The target is an acyl carrier protein from Burkholderiales.

Target sequence, whose residues appear below without a prefix: MSNKERYDQVFEKCFSVQPGVLDEKFVYNCIPAWDSVGHMGLIAALEEEFDIMMDTEDIIEFGSYTVGIEKLKKYGVDISA

Starting antibody Fv, with heavy (H:) and light (L:) chains each numbered sequentially: VH: QVQLQQSDAELVKPGASVKISCKASGYTFTDYYMHWAKQKPEQGLEWIGYINPNSGTTKYNEKFKGKATLTADKSSSTAYMQLNSLTSEDSAVYFCKRGTVGHWGQGTTLTVSS VL: DIQMTQSPASLSVSVGETVTITCRASENIGLQLAWYQQKQGKSPQLLVYAARKLEDGVPSRFSGSGSGTQYSLKINSLQSEDFGSYYCQHFLYFPLTFGGGTRLEIK

Folding the sequences together gives this model.
Amino acid sequence: MSNKERYDQVFEKCFSVQPGVLDEKFVYNCIPAWDSVGHMGLIAALEEEFDIMMDTEDIIEFGSYTVGIEKLKKYGVDISA
Amino acid sequence: QVQLQQSDAELVKPGASVKISCKASGYTFTDYYMHWAKQKPEQGLEWIGYINPNSGTTKYNEKFKGKATLTADKSSSTAYMQLNSLTSEDSAVYFCKRGTVGHWGQGTTLTVSS
Amino acid sequence: DIQMTQSPASLSVSVGETVTITCRASENIGLQLAWYQQKQGKSPQLLVYAARKLEDGVPSRFSGSGSGTQYSLKINSLQSEDFGSYYCQHFLYFPLTFGGGTRLEIK
Repeated sequence: MSNKERYDQVFEKCFSVQPGVLDEKFVYNCIPAWDSVGHMGLIAALEEEFDIMMDTEDIIEFGSYTVGIEKLKKYGVDISA
Repeated sequence: QVQLQQSDAELVKPGASVKISCKASGYTFTDYYMHWAKQKPEQGLEWIGYINPNSGTTKYNEKFKGKATLTADKSSSTAYMQLNSLTSEDSAVYFCKRGTVGHWGQGTTLTVSS
Repeated sequence: DIQMTQSPASLSVSVGETVTITCRASENIGLQLAWYQQKQGKSPQLLVYAARKLEDGVPSRFSGSGSGTQYSLKINSLQSEDFGSYYCQHFLYFPLTFGGGTRLEIK
């Protein structure tokens, strides 16, 4: 399973969304489930999936599906590869 | 700048097939799903389906299963939609779009003339 | 399938008026709705996403509202460049259906 598929599945499971709807407009608070509690659940699921520990600044700045792709590069996770 | 450049208008006979292209630039092609939509003259829009350009995984509106086939070529950053067994009901403008609400191609007009 | 019922089907209004277009989903779509504007002969352009968030570059006279099954697009102080067609679309699950559209004509 590609890193993109793994990344998308985390979003799908956390927010009960289909992977085909994920793009730069899928942002914090775009659905009720992505609130502060849902955000920390998303981060924890990504950390588990990719075996990483995100810095507090990166967690706070993780404001969208596409921003998350860029943030994960810092941790050696290349979603595009 | 994100751009989706679609192939030129097509005039075809009933029963034929056509392959519409959508060349992407200005972003990483494999990071986003490519969606397709149909708009008949003076009518609304219909969602056809999407393709994940990274894996080739597709999803289709049930109405378009068997009619449309979605593919992608990573090396050319181009998505394709093939439409088979064309009838006059397939005459429409077809759009590609990046993601669900994102950037749209300029549209490709298909005319099926009997 | 989720049916998206958009109203009115057409509307003829003067510059400066306030217009409201509505979109009703056959079930709760949880803000997973966008609004598009389409000028004659052009591709649709995103106005509002996530039901209420204005796309960058869209004039502030446009706004989206609603929740659950009922959503609205409002245009305050209508301008001549606002004529065209408007569509809603949901993104909850397949198929990702559009509303039937609203043709906005400037009187």

All structures here, and all verdicts on whether a change strengthens, weakens or maintains binding, come from computation rather than measurement.

The first mutant carries H:Y50→R in CDR-H2. The starting design has no reliable placement on the target, so the tyrosine has no identifiable partner. The mutant is predicted to bind more weakly. Its placement is just as uncertain, leaving no contacts to explain the result, and the starting design remains the current lead.

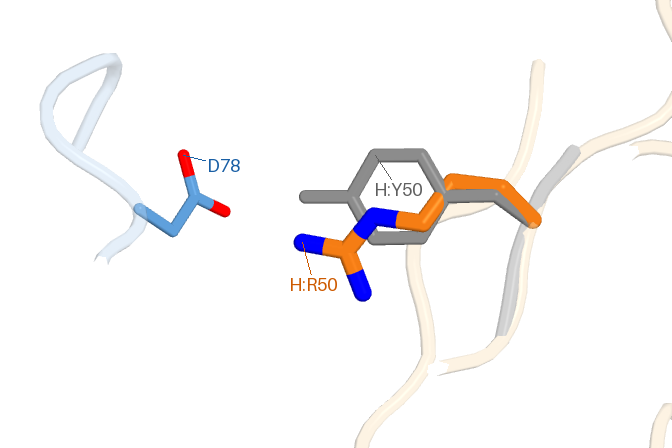
H:Y50→R near target D78, with the old binder laid onto the new pose; in close-ups the old side chain is gray, the new one orange and the target's residues blue. The close-ups each come from a single predicted structure, whose polar contacts are dashed; some don't hold up in repeat predictions, and the text doesn't count them.

Next come H:Y33→F in CDR-H1, H:G99→Y in CDR-H3 and L:Y49→G in the framework, again at positions without known partners. Predicted affinity falls. No trustworthy pose emerges, and the three replacements, whose effects cannot be separated, are dropped.

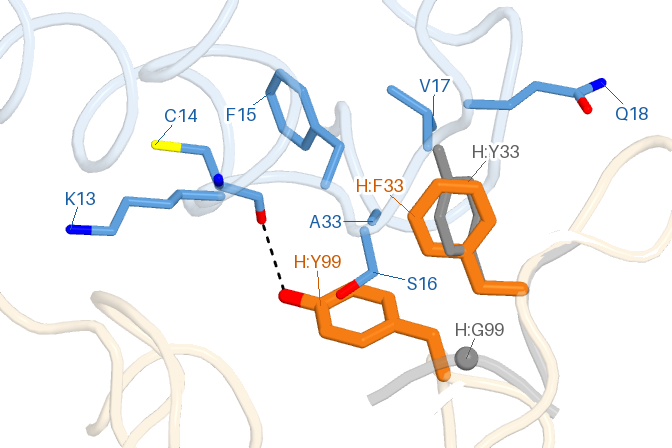
H:Y33→F and H:G99→Y near target K13 through Q18 and A33, with the old binder laid onto the new pose.

H:Y32→F removes a hydroxyl from CDR-H1, while L:F94→Y adds one to CDR-L3. Neither old residue has contacts that can be assigned. This mutant is predicted to bind far more tightly and becomes the current lead. A defined pose appears: H:F32 rests against D23 and T66, while L:Y94 lies along Q18 and P19 and hydrogen-bonds to the P19 backbone. Phenylalanine cannot make that bond, so the new hydroxyl may anchor the target loop, though the credit belongs to the pair.

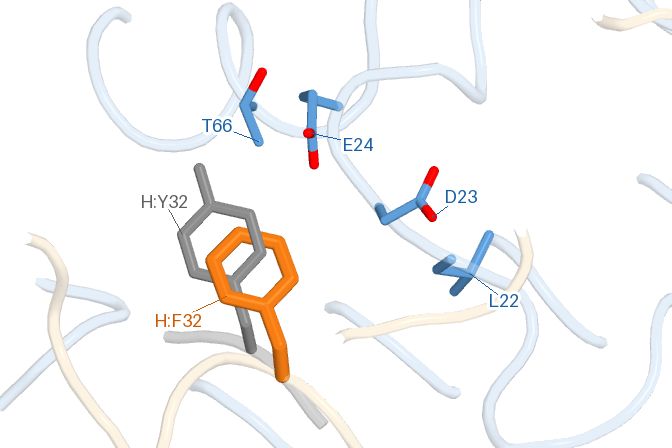
H:Y32→F beside target L22, D23, E24 and T66.

L:Y93→H alters a CDR-L3 residue that leans on Q18. The replacement is predicted to be neutral and is not kept. Histidine touches the same glutamine, suggesting that either ring serves here.

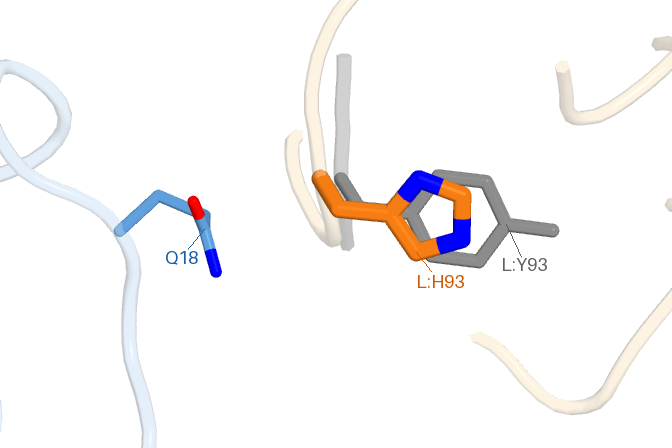
L:Y93→H beside target Q18.

The following mutant combines H:G99→S, L:K53→R and L:Y93→H. The glycine grazes D23, the lysine in CDR-L2 contacts V27 and C30, and the tyrosine meets Q18. Together they are predicted to improve binding, and all three enter the current lead. H:S99 sits more firmly against D23, L:H93 stays on Q18, and L:R53 contacts V27 and hydrogen-bonds to the Y28 backbone. Elsewhere, H:N54 gains a hydrogen bond to S2, while H:T100 loses its hydrogen bonding to D23. Since the histidine alone made little difference, the likelier contributors are serine's added bulk and arginine's long reach as a hydrogen-bond donor.

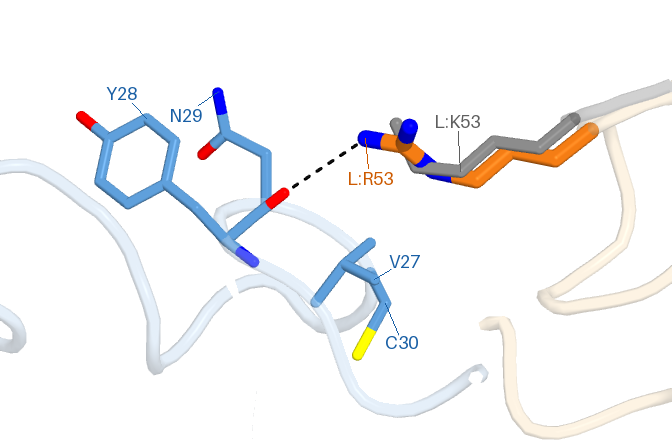
L:K53→R beside target V27, Y28, N29 and C30.

H:Y33→W is tested with L:G30→Q in CDR-L1 and L:L92→E in CDR-L3. The tyrosine covers P19 and G20, the glycine brushes I31 and P32, and the leucine lies at the edge of Q18. Predicted affinity falls sharply, so the set is discarded. The mutant no longer has a dependable pose. Extra bulk at H:33 or L:30 could crowd the target loop, and glutamate adds negative charge near an acidic protein, but no single cause is isolated.

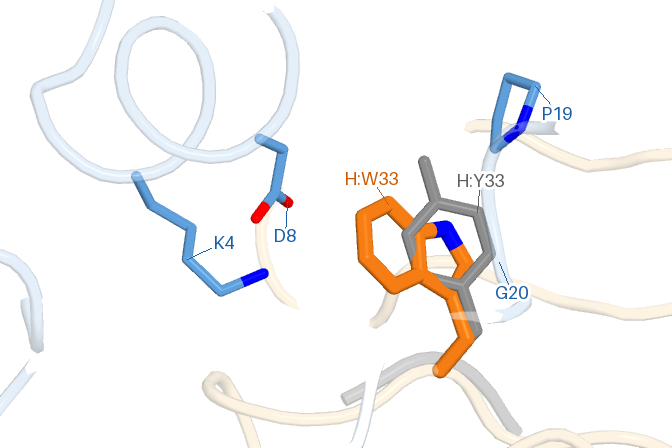
H:Y33→W near target K4, D8, P19 and G20, with the mutant laid onto the earlier design's pose.

H:T28→S trims a CDR-H1 residue that just reaches S80, and L:E55→D shortens a CDR-L2 residue that forms a salt bridge with K25. Predicted affinity is essentially unchanged, and the current lead stands. Both contacts survive, probably because the flexible lysine can meet a carboxylate on either length of side chain.

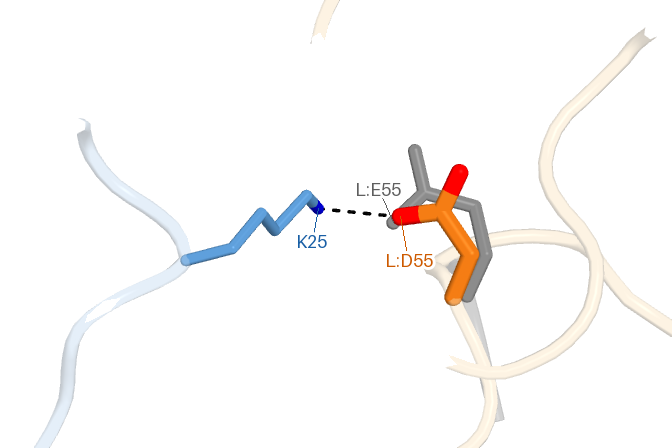
L:E55→D beside target K25.

In CDR-H3, H:V101→P replaces a valine that presses against K25. It is predicted to be strongly deleterious and is set aside. Proline only skims D23 and K25. H:Y33 picks up K4 and a hydrogen bond to D8, and H:H35 settles against G20, but L:Y94 loses its bond to the P19 backbone. Proline restricts the backbone, which in this sequence may shift how the whole Fv sits.

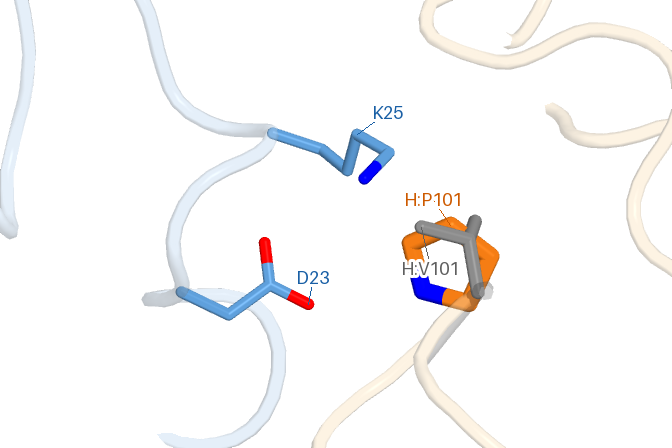
H:V101→P beside target D23 and K25.

Another mutant joins H:N54→H and H:S55→V in CDR-H2 with L:Y94→F. The asparagine hydrogen-bonds to S2, the serine lightly touches E5, and the tyrosine holds Q18 and P19. The combination is predicted to impair binding and is not retained. H:H54 keeps the S2 bond and adds K4, H:V55 contacts E5, and H:Y50 reaches G20. However, L:F94 lets go of P19, and L:H93 slips off Q18. The missing hydroxyl is a plausible cause, though setting a hydrophobic valine against charged E5 may also cost something.

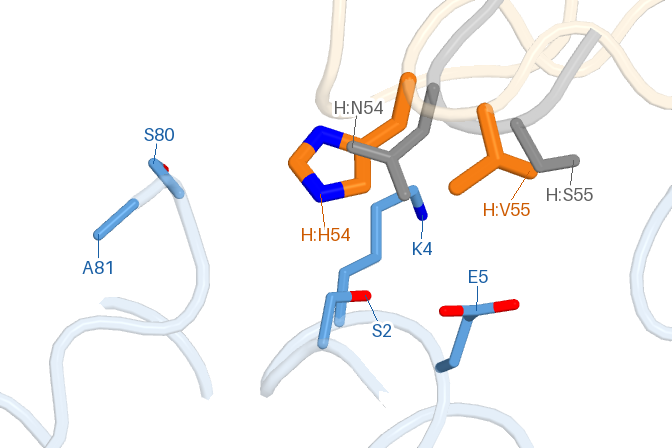
H:N54→H and H:S55→V near target S2, K4, E5, S80 and A81.

H:T28→I, H:N54→D and L:F91→Y arrive together. The threonine is in marginal contact with S80, the asparagine bonds to S2, and the phenylalanine, in CDR-L3, brushes V21. Predicted affinity rises, making this the current lead. The contacts do not explain why: H:I28 and L:Y91 touch their partners as lightly as before, and H:D54 loses the hydrogen bond, merely grazing S2.

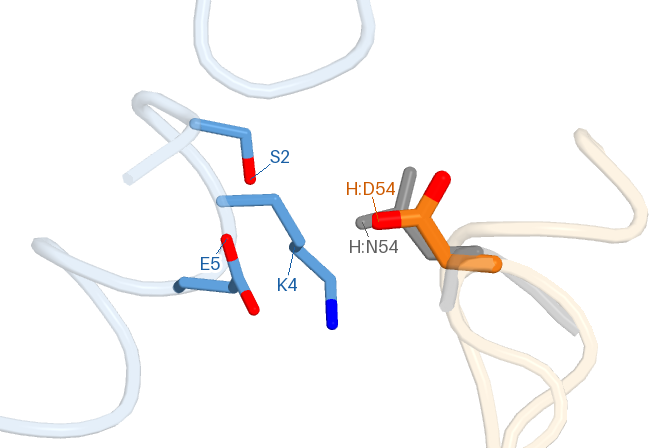
H:N54→D near target S2, K4 and E5.

L:L92→Q puts a polar amide in place of the leucine on the fringe of Q18. It is expected neither to help nor to hurt, and leucine stays. Glutamine makes the same faint contact, so this position probably contributes little directly.

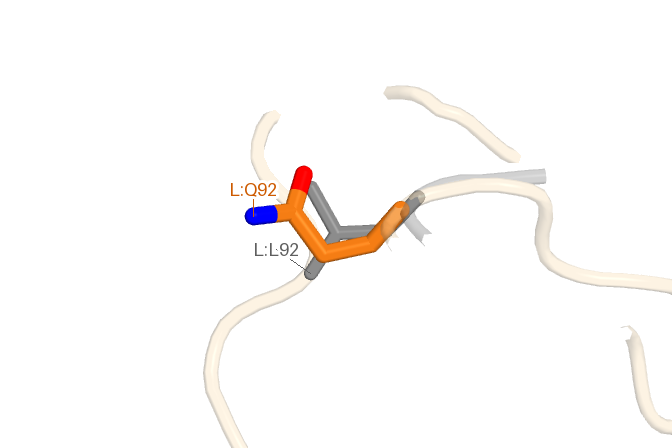
L:L92→Q, with no target residue close enough to be drawn.

L:A50→V enlarges a CDR-L2 residue that sits against C30. This mutant is predicted to bind more weakly, so alanine is retained. Valine still meets C30, H:I28 closes on S80, and the L:Y94 backbone bonds to Q18. Yet H:H35 loses its hydrogen bond to the G20 backbone, and L:H93 leaves Q18. The branched side chain may nudge the target loop out of its preferred position.

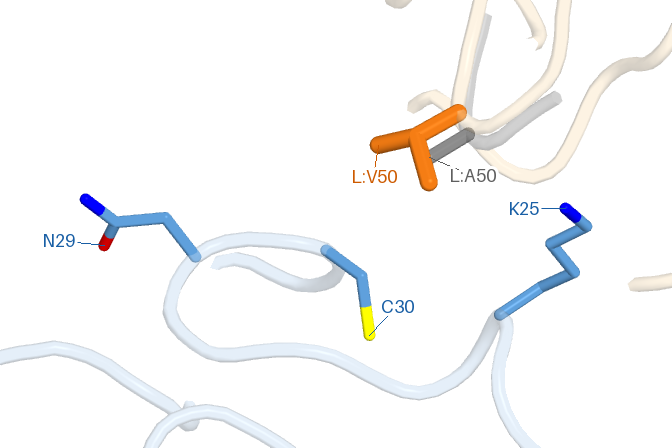
L:A50→V near target K25, N29 and C30.

The next replacements are H:F32→Y, H:T57→D and L:R53→L. The phenylalanine contacts D23, Y65 and T66, the threonine in CDR-H2 has no consistent partner, and the arginine engages V27 and the Y28 backbone. Predicted affinity holds roughly level, and none is carried forward. H:Y32 keeps only D23, H:D57 remains unengaged, L:L53 scarcely reaches V27, and H:H35 loses its G20 bond. The contacts do not show why these losses are tolerated, but neither H:F32 nor L:R53 appears indispensable.

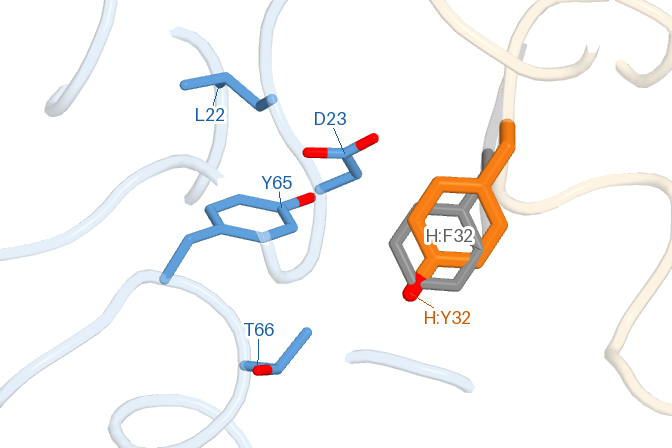
H:F32→Y near target L22, D23, Y65 and T66.

L:L31→Y changes a CDR-L1 leucine resting on P32, and L:Y49→M changes a framework tyrosine lying against K25. The pair is expected to hurt binding badly and is rejected. The model can no longer place the Fv reliably. Tyrosine may be too large beside P32, or methionine may be a poor substitute for a flat ring supporting the lysine.

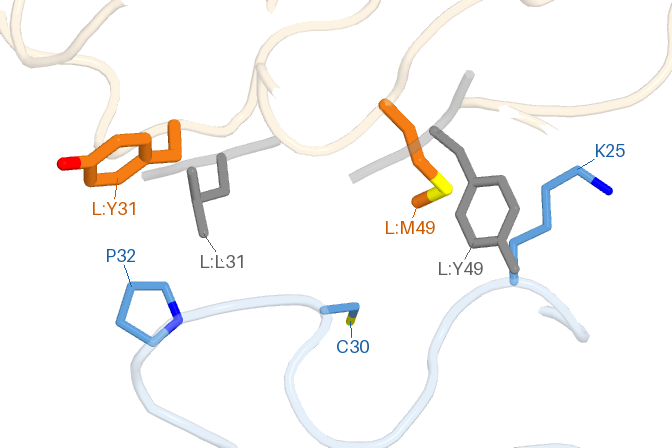
L:L31→Y and L:Y49→M near target K25, C30 and P32.

H:V101→P is now tested in a background containing H:I28, H:D54 and L:Y91, where the valine still contacts K25. Here it is predicted to be beneficial and joins the current lead. Proline stays against K25, H:D54 hydrogen-bonds to S2, H:S99 bonds to the G20 backbone, and L:R53 reaches C30, although H:T100 draws away from V21. A stiffer CDR-H3 may now hold a useful shape. The opposite result earlier suggests that proline's effect depends on the surrounding sequence, though it could also reflect uncertainty in the predictions.

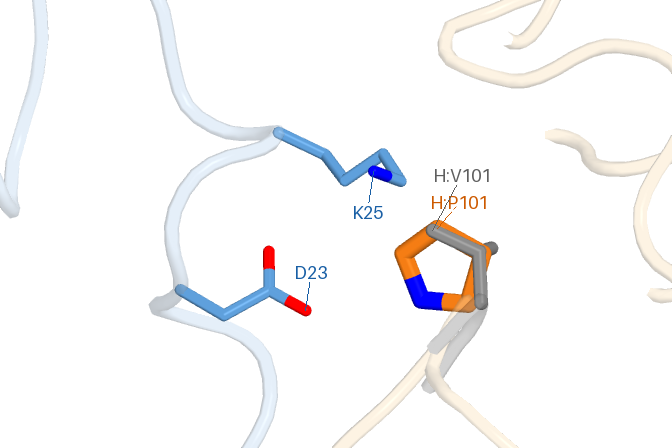
H:V101→P beside target D23 and K25.

H:D31→L in CDR-H1 is paired with H:P101→Y. The aspartate hydrogen-bonds to S80 and, through its backbone, to K4, while the proline touches K25. The mutant is predicted to bind more weakly and is not adopted. H:L31 keeps the backbone bond and nestles among K4, I69 and S80, and H:Y101 still meets K25. H:F32 gains L22, H:D54 gains K4, and the H:T100 backbone bonds to G20. However, the S80 hydrogen bond disappears, H:H35 and H:S99 release the G20 backbone, and L:Y91 leaves V21. The added packing apparently fails to repay those losses.

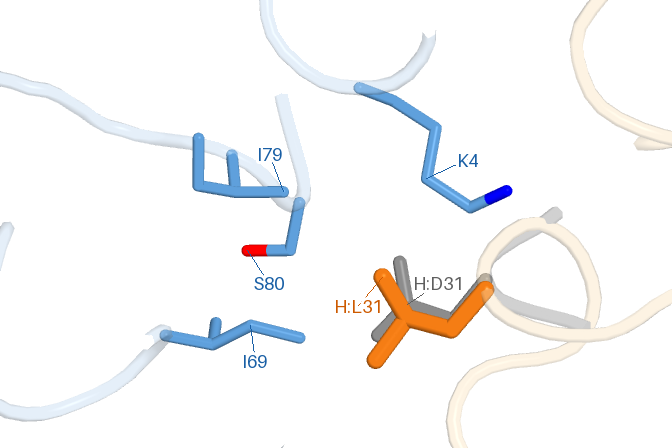
H:D31→L near target K4, I69, I79 and S80.

H:D54→N is combined with H:S99→Q and H:T100→I. The aspartate bonds to S2 but lies near the like charge of E5, the serine bonds to the G20 backbone and contacts D23, and the threonine skims G20 and V21. Predicted affinity drops steeply, and the current lead is unchanged. H:N54 has no steady partner, and H:I100 adds no packing. H:Q99 lies against G20 and D23 but bonds to the L22 backbone instead of G20. Because asparagine served at H:54 in earlier leads, the bulkier CDR-H3 is the likelier, though unproven, cause.

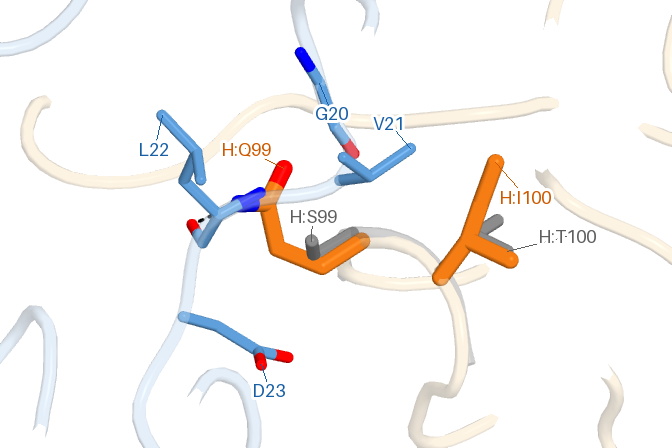
H:S99→Q and H:T100→I near target G20, V21, L22 and D23.

The best design overall is the lead that acquired H:P101: VH: QVQLQQSDAELVKPGASVKISCKASGYIFTDFYMHWAKQKPEQGLEWIGYINPDSGTTKYNEKFKGKATLTADKSSSTAYMQLNSLTSEDSAVYFCKRSTPGHWGQGTTLTVSS VL: DIQMTQSPASLSVSVGETVTITCRASENIGLQLAWYQQKQGKSPQLLVYAARRLEDGVPSRFSGSGSGTQYSLKINSLQSEDFGSYYCQHYLHYPLTFGGGTRLEIK

It carries H:T28→I, H:Y32→F, H:N54→D, H:G99→S, H:V101→P, L:K53→R, L:F91→Y, L:Y93→H and L:F94→Y. It is predicted to bind far more tightly than the starting design, with moderate confidence in the modelled interface.

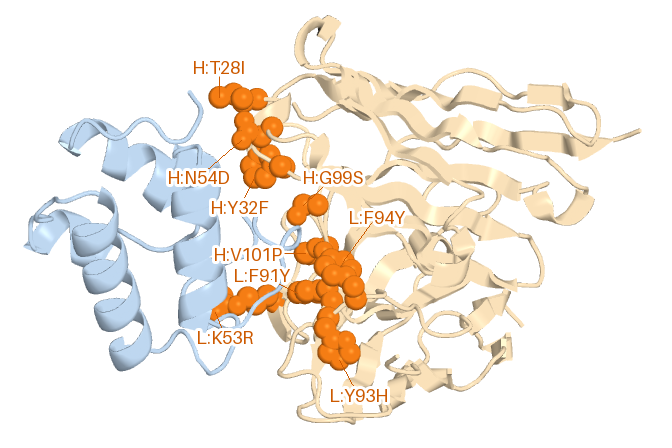
The whole final complex, with the target pale blue, the binder pale orange and side chains that differ from the start as orange spheres.

The predictions favor a binder that grips the target's loop from Q18 to P32, partly through its exposed backbone. That calls for well-placed hydrogen-bond donors: tyrosine at L:94 for P19, and histidine at H:35 and a small serine at H:99 for G20. Arginine at L:53 reaches Y28 but seems more replaceable. Rings at H:33 and L:93 cover P19, G20 and Q18, while alanine at L:50 and leucine at L:31 fit against C30 and P32.

The loop's charged residues meet complementary ones, with H:R98 pairing with E24 and either acid at L:55 pairing with K25. That lysine is also cradled by L:L46, L:Y49 and H:P101, though the proline is favored only in the later background. Toward the edge, an aromatic residue at H:32 meets D23, and polar H:D31 and H:D54 bond to S80 and S2.

The predictions disfavor enlarging L:50 and, on the evidence of combined replacements, adding bulk at H:33, H:99, H:100, L:30 or L:31. With the same caveat, they argue against removing the L:Y49 ring or the L:Y94 hydroxyl, and against trading the H:D31 side chain's hydrogen bond for hydrophobic contact.